# Fitting an antibody to an HPr domain surface

How does an antibody grip a surface that mixes charged side chains, hydroxyl groups and exposed hydrophobic patches? Covering nonpolar atoms is usually favorable, but polar groups that lose their water need new partners. The target here is an HPr domain-containing protein from Eubacteriales, and the binder is an antibody Fv.

Target sequence: MSEFFVSLSSIEDVRQFVNAATCCPCEVDVLSGRYVIDAKSIMGLFSLDLSHPVKVEVHGSDADRSAFEQSVAAFEVKQTQ

Starting design: VH: QVQLQESGAEVMKPGASVKISCKATGYASLALLSEWMKQRPGGGLEYIGEIHLFLGITYYNEKFKGKATFTADTSSNTAYMQLSSLTSEDSAVYYCARTNIFGTYWGQGTTLTVSS VL: DIELTQSPATLSVTPGDSVSLSCRASQSVDDYLHWYQQKSHEPPRLLIKYATTLVSGIPSRFSGSGSGTDFTLSINSVETEDFGMYFCGQSDSNPMTFGGGTKLEIK

Every structure and outcome here is a computer prediction, with nothing measured in a laboratory. Binder residues are marked VH or VL and numbered sequentially along each chain. The template is the best design so far, initially the starting one.

## VL Lys49→Leu

Problem. This framework lysine forms a salt bridge with target Asp49 and a hydrogen bond with target Ser51. What does leucine do to binding?

Solution. Predicted binding weakens, so lysine stays. The mutant cannot be placed reliably, but leucine could make neither polar contact, a plausible cause.

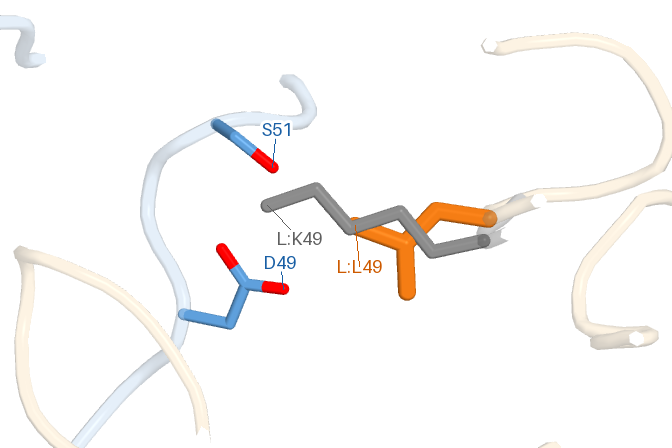
VL Lys49→Leu beside target Asp49 and Ser51, with the old side chain gray, the new orange and target residues blue. These views use one predicted model apiece and draw its polar contacts as dashes; the text follows the consensus of the predictions, so the two can differ.

## VL Lys49→Tyr + Tyr50→Asp + Ser91→Tyr + Asp92→Asn

Problem. VL Lys49 and Tyr50 both contact target Asp49, while VL Ser91 and Asp92 pair backbones with target Arg34. Is replacing all four bad news?

Solution. Yes, predicted binding is far weaker, and the template stands. Without a trustworthy structure, no single substitution can be blamed.

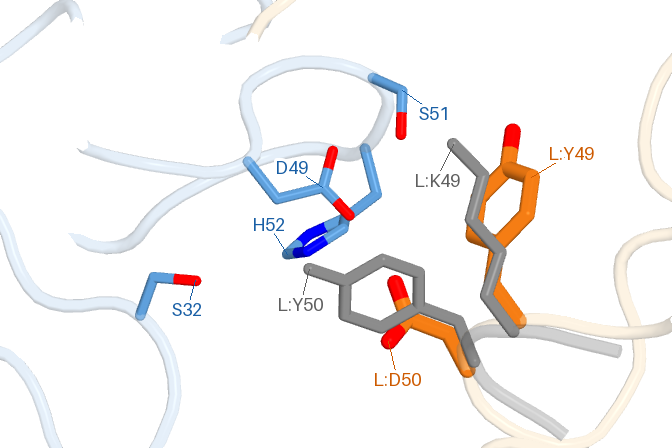
VL Lys49→Tyr + Tyr50→Asp near target Asp49, Ser51 and His52.

## VH Ser34→Ala

Problem. This CDR-H1 serine has no consistent target contact. Which binds more tightly, mutant or template?

Solution. Neither; they look equivalent in prediction, and serine stays. Hydrogen bonds from VH Tyr47 to target Arg34 and VH His52 to target Ser47 disappear, suggesting that both are dispensable here.

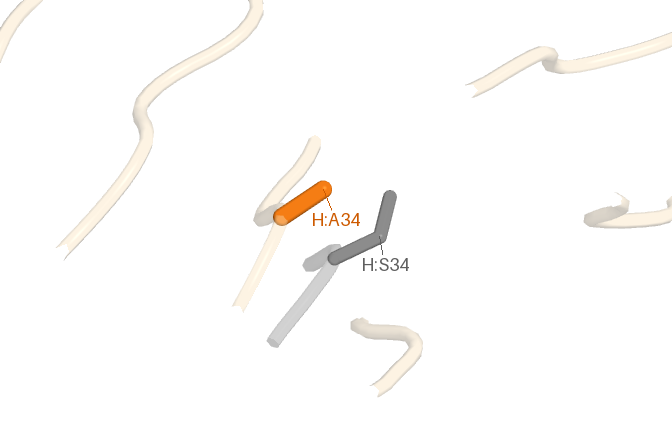
VH Ser34→Ala, with no target residue close enough to draw.

## VL Ser93→Trp

Problem. This CDR-L3 serine only grazes target Arg34. What consequence does tryptophan have?

Solution. Predicted binding strengthens, and the mutant becomes the template. Tryptophan also just brushes the arginine, so the contacts leave the gain unexplained.

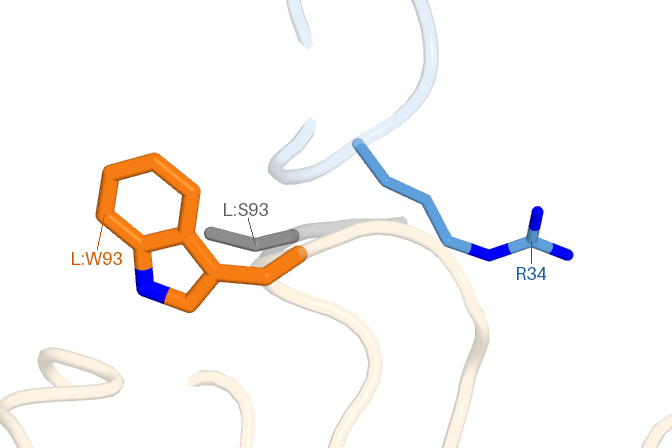
VL Ser93→Trp beside target Arg34.

## VH His52→Leu + Tyr59→Phe + Thr99→Arg + VL Asp31→Gly

Problem. In order, the old residues hydrogen-bond to target Ser47, skim target Arg34, rest against target Asp49 and hydrogen-bond to target His52. Does replacing them hurt?

Solution. Yes, modelled binding falls sharply, and none is kept. No dependable pose emerges; lost hydrogen bonds or arginine's bulk could contribute.

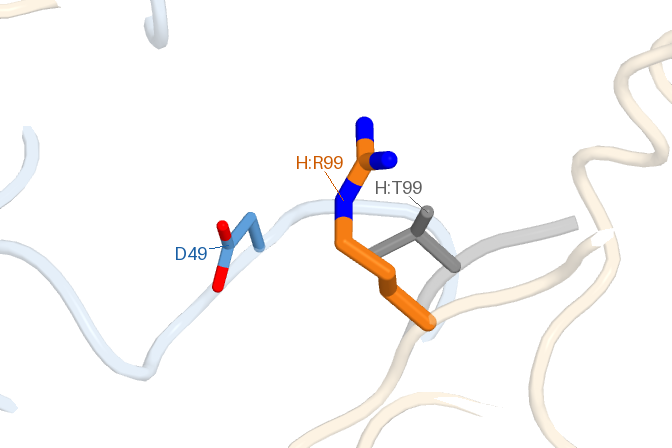
VH Thr99→Arg beside target Asp49.

## VH Leu32→Pro

Problem. This CDR-H1 leucine lies against target Met43. Which holds the target better, the proline mutant or the template?

Solution. The template is predicted to, and it stays. Proline touches target Met43 and Ser47, so lost contact is no explanation. Its rigid backbone may suit this version of the binder poorly.

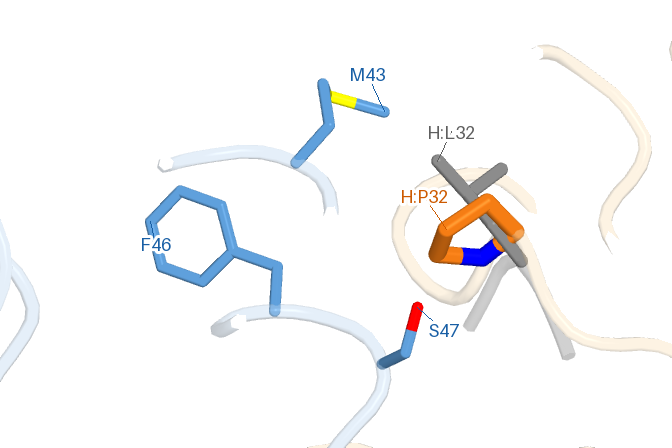
VH Leu32→Pro near target Met43, Phe46 and Ser47.

## VH Glu50→Ile

Problem. This CDR-H2 glutamate forms a salt bridge with target Arg34. How does isoleucine affect binding?

Solution. Predicted binding becomes much weaker, so glutamate remains. The pose is uncertain, but a hydrocarbon probably serves this polar neighborhood less well than a carboxylate.

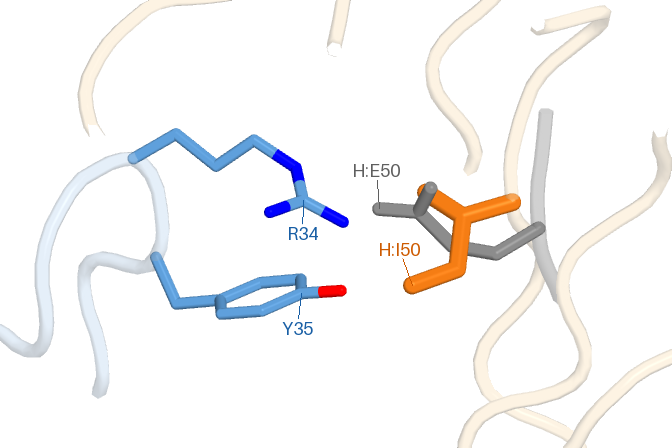
VH Glu50→Ile near target Arg34 and Tyr35.

## VL Met96→Glu

Problem. This CDR-L3 methionine nestles against target Arg34. Is glutamate bad news?

Solution. Yes, computed binding drops steeply, and methionine stays. No reliable pose shows why. With VH Glu35 and Glu50 already pairing with that arginine, another acid may crowd like charges while sacrificing packing.

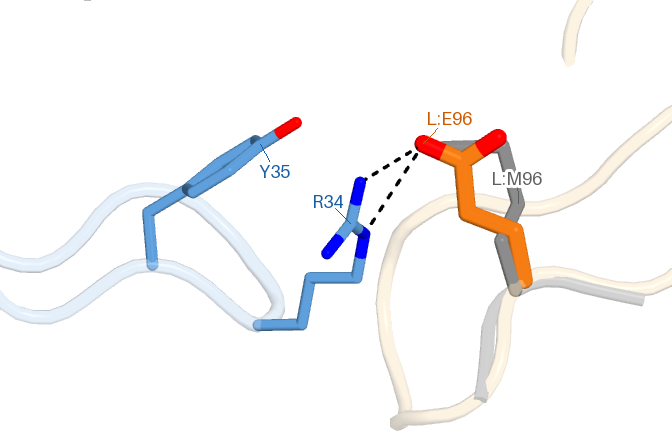
VL Met96→Glu near target Arg34 and Tyr35.

## VH Leu33→Arg + Phe54→Tyr + Thr99→Arg + VL Asp31→Glu

Problem. The old residues contact target Tyr35, Met43, Asp49 and His52, respectively. Does mutant or template bind more tightly?

Solution. The template, by prediction, so it remains. The replacements keep those partners. VH Arg33 gains a hydrogen bond to target Ser47 as VH His52 loses one, and VH Tyr47 leaves target Arg34. Burying two arginines may be costly, though neither is tested alone.

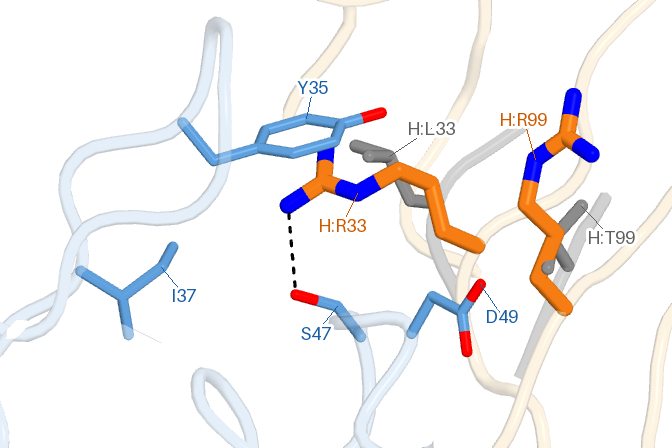
VH Leu33→Arg + Thr99→Arg near target Tyr35, Ser47 and Asp49.

## VL Asp31→Tyr

Problem. This CDR-L1 aspartate hydrogen-bonds to target His52 and touches target Gln81. What follows from tyrosine?

Solution. Expected binding weakens, and aspartate stays. Tyrosine lies against target His52 and Thr80 without the hydrogen bond, and VL Tyr32 loses its contact with that histidine. A small polar partner seems to fit better.

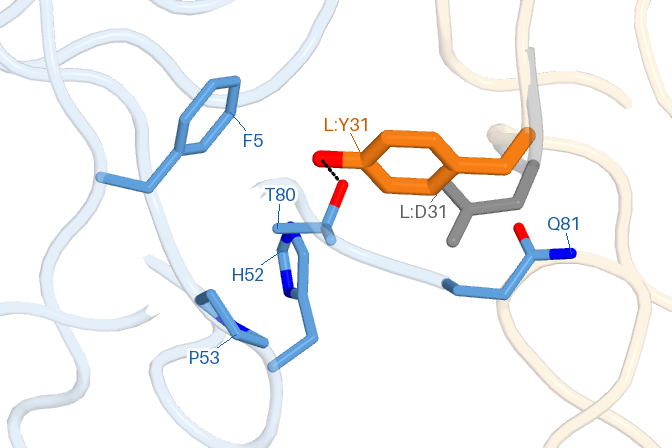
VL Asp31→Tyr near target His52, Thr80 and Gln81.

## VL Tyr32→Trp

Problem. This CDR-L1 tyrosine covers target Ser32, Gly33 and His52, hydrogen-bonding to the glycine's backbone. Does tryptophan harm binding?

Solution. Yes, predicted binding declines, so tyrosine remains. Tryptophan covers the same residues but loses the hydrogen bond, suggesting that the hydroxyl matters.

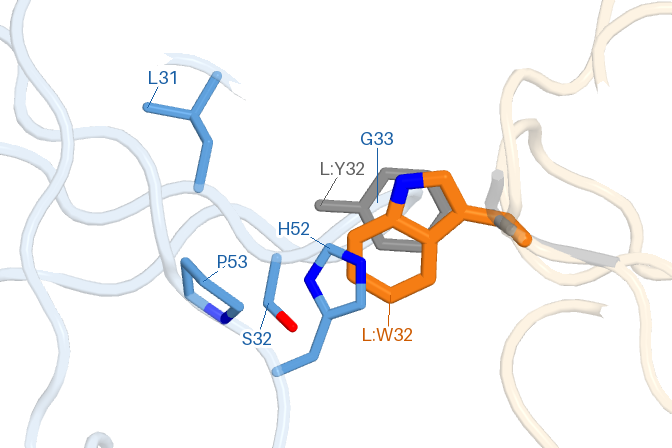
VL Tyr32→Trp near target Ser32, Gly33 and His52.

## VH Ser29→Phe

Problem. This CDR-H1 serine makes no lasting contact with the target. Which is the tighter binder, mutant or template?

Solution. The mutant is predicted to be, and it becomes the template. Phenylalanine makes no lasting contact either. However, target Phe46 gains packing from VH Leu30 and a backbone hydrogen bond from VH Ile101, while VH Leu32 loosens from target Met43. The benefit is probably indirect, through loop rearrangement.

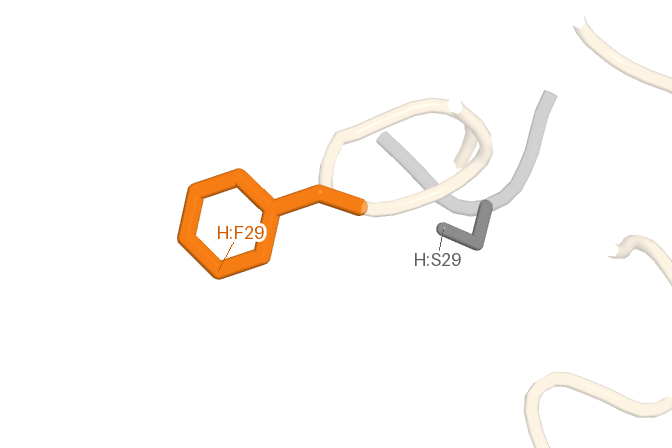
VH Ser29→Phe, with the old binder laid onto the new pose and no target residue close enough to draw.

## VH Leu33→Ile + Ile101→Met + Phe102→Leu + VL Asp31→His

Problem. In CDR-H3, VH Ile101 meets target Phe46 and Leu50 through packing and backbone bonds, and VH Phe102 grazes target Asp49. VH Leu33 touches target Tyr35; VL Asp31 bonds to target His52. What do these substitutions do?

Solution. Predicted binding becomes far weaker, and all are dropped. VH Met101 still packs but lacks the backbone bonds to target Phe46 and Leu48. VH Leu102 has no stable contact, and VL His31 turns to target Gln81. Any of these could contribute.

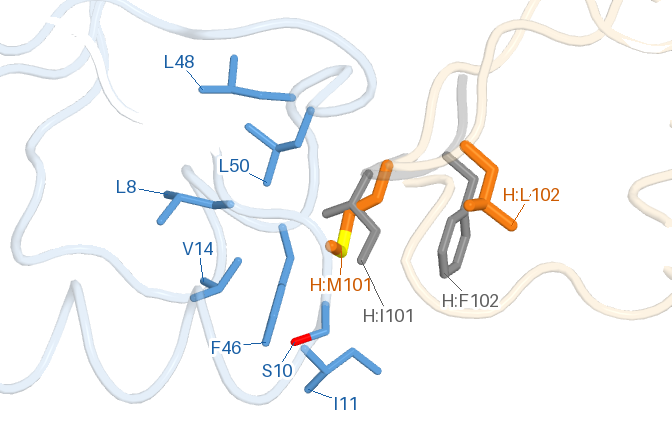
VH Ile101→Met + Phe102→Leu near target Ser10, Phe46, Leu48 and Leu50.

## VH Leu32→Pro + Glu50→Asp + His52→Phe + VL Asp92→Asn

Problem. VH Leu32 now skims target Met43 and Ser47, and VH His52 hydrogen-bonds to both. VH Glu50 and the VL Asp92 backbone hold target Arg34. Is this combination bad news?

Solution. No, predicted binding improves, and all four enter the template. VH Pro32 meets target Met43, Phe46 and Ser47, while VH Phe52 covers target Tyr35, Ile37 and Ser47. VH Asp50 trades the salt bridge for a hydrogen bond to target Tyr35, and VL Asn92 keeps the backbone bond. Better enclosure of that tyrosine may help. Proline alone is unfavorable in an earlier template, so context may matter, or its companions may outweigh it.

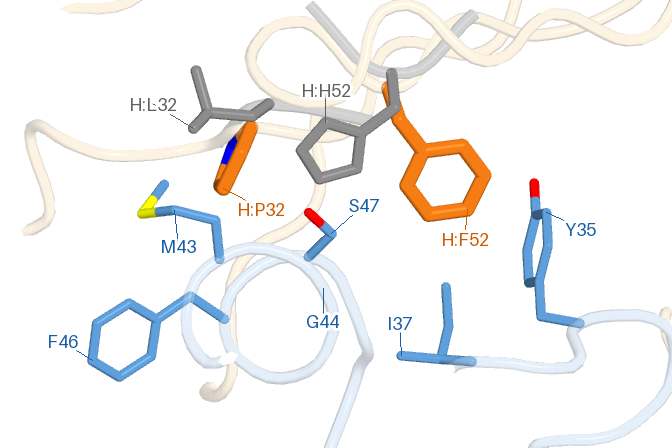
VH Leu32→Pro + His52→Phe near target Tyr35, Ile37, Met43, Phe46 and Ser47.

## VH Thr99→Ser + Gly103→Leu + VL Tyr32→Phe + Tyr50→Phe

Problem. VH Thr99 touches target Leu48 and Asp49, and VH Gly103 brushes the latter. VL Tyr32 and Tyr50 hydrogen-bond to target Gly33 and Asp49, respectively. Which binds better, mutant or template?

Solution. The template, by a wide predicted margin, and it stays. The mutant has no convincing pose. Missing tyrosine hydroxyls and crowding by leucine are both possible causes.

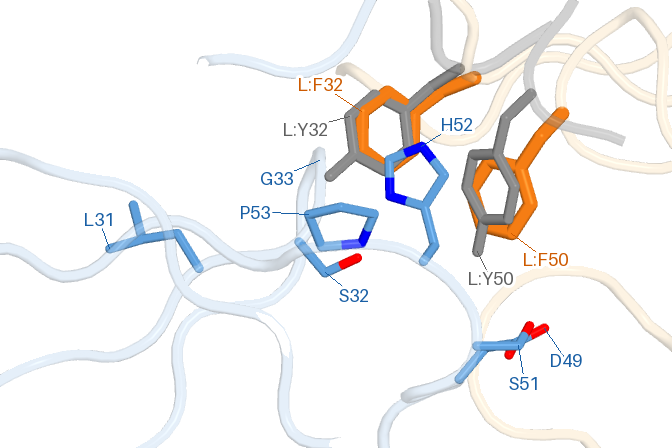
VL Tyr32→Phe + Tyr50→Phe near target Gly33, Asp49 and His52.

## VH Phe52→His

Problem. This CDR-H2 phenylalanine rests on target Tyr35, Ile37 and Ser47. What consequence does restoring histidine have?

Solution. Modelled binding weakens greatly, so phenylalanine stays. Histidine bonds to the backbone of target Met43, and VH Tyr47 and Asp50 lose their hydrogen bonds to target Tyr35. In this template, the nonpolar ring appears to support the neighboring polar network.

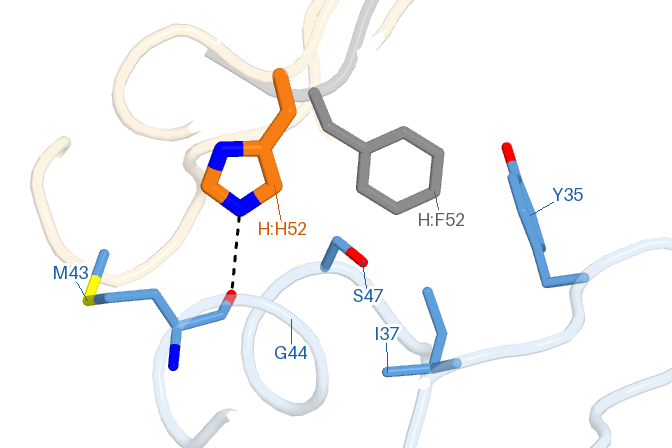
VH Phe52→His near target Tyr35, Ile37, Met43 and Ser47.

## VL Tyr32→Ala

Problem. This tyrosine still spans target Ser32, Gly33 and His52, with its bond to the glycine's backbone. Is alanine a setback?

Solution. Yes, a large predicted one, and tyrosine stays. No pose is reliable. Alanine removes both ring and hydroxyl, and the milder loss with tryptophan suggests that aromatic packing matters too.

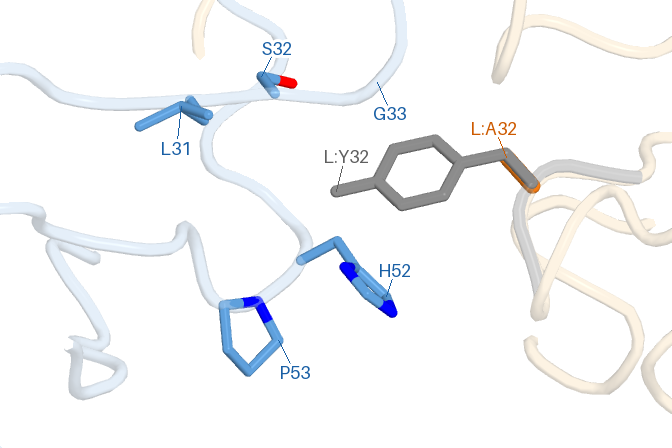
VL Tyr32→Ala near target Ser32, Gly33 and His52.

## VL Lys49→Asn

Problem. In this template, the lysine hydrogen-bonds to target Ser51. Does the asparagine mutant or the template bind more tightly?

Solution. The template is predicted to bind far more tightly and is retained. Asparagine scarcely reaches target Asp49 and Ser51. Together with the leucine result, this suggests a need for lysine's length and perhaps its charge.

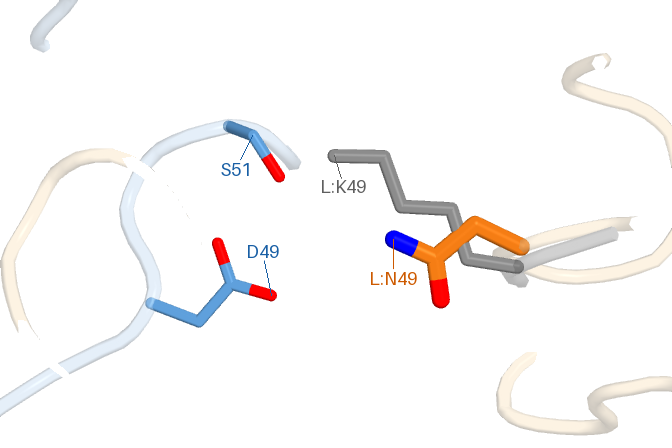
VL Lys49→Asn beside target Asp49 and Ser51.

## The resulting design

The best design carries VH Ser29→Phe + Leu32→Pro + Glu50→Asp + His52→Phe and VL Asp92→Asn + Ser93→Trp. It is predicted to bind far better than the start, with a confidently modelled interface.

Final sequence: VH: QVQLQESGAEVMKPGASVKISCKATGYAFLAPLSEWMKQRPGGGLEYIGDIFLFLGITYYNEKFKGKATFTADTSSNTAYMQLSSLTSEDSAVYYCARTNIFGTYWGQGTTLTVSS VL: DIELTQSPATLSVTPGDSVSLSCRASQSVDDYLHWYQQKSHEPPRLLIKYATTLVSGIPSRFSGSGSGTDFTLSINSVETEDFGMYFCGQSNWNPMTFGGGTKLEIK

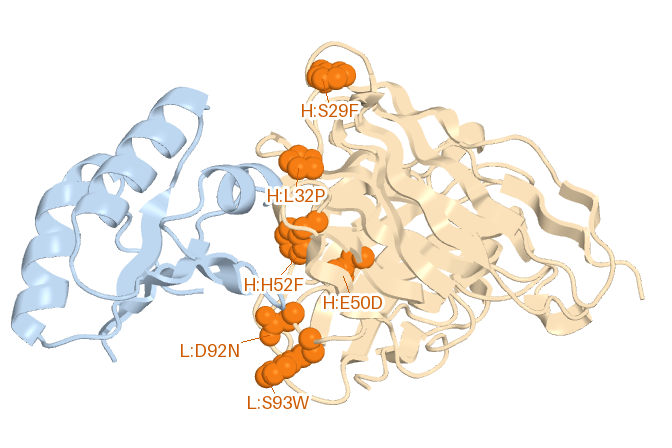
The final complex, with the target pale blue, the binder pale orange and side chains that differ from the start as orange spheres.

## What this target wants

Around target Arg34 and Tyr35, the predictions favor polar partners backed by nonpolar packing: acids at VH 35 and 50, phenylalanine at VH 52 and methionine at VL 96. Along target Gly33 and Asp49 to His52, they favor a small acid at VL 31, tyrosine at VL 32 and a long, positive donor at VL 49.

In the best model, VH Leu30, Pro32, Phe54 and Ile101 cover the hydrophobic patch formed by target Met43, Phe46 and Leu50. Aromatics at VH 29 and VL 93 are also favored, despite little direct contact.

The predictions argue against another acid at VL 96, isoleucine at VH 50, shorter neutral residues at VL 49, tyrosine at VL 31, and either enlarging or trimming VL Tyr32.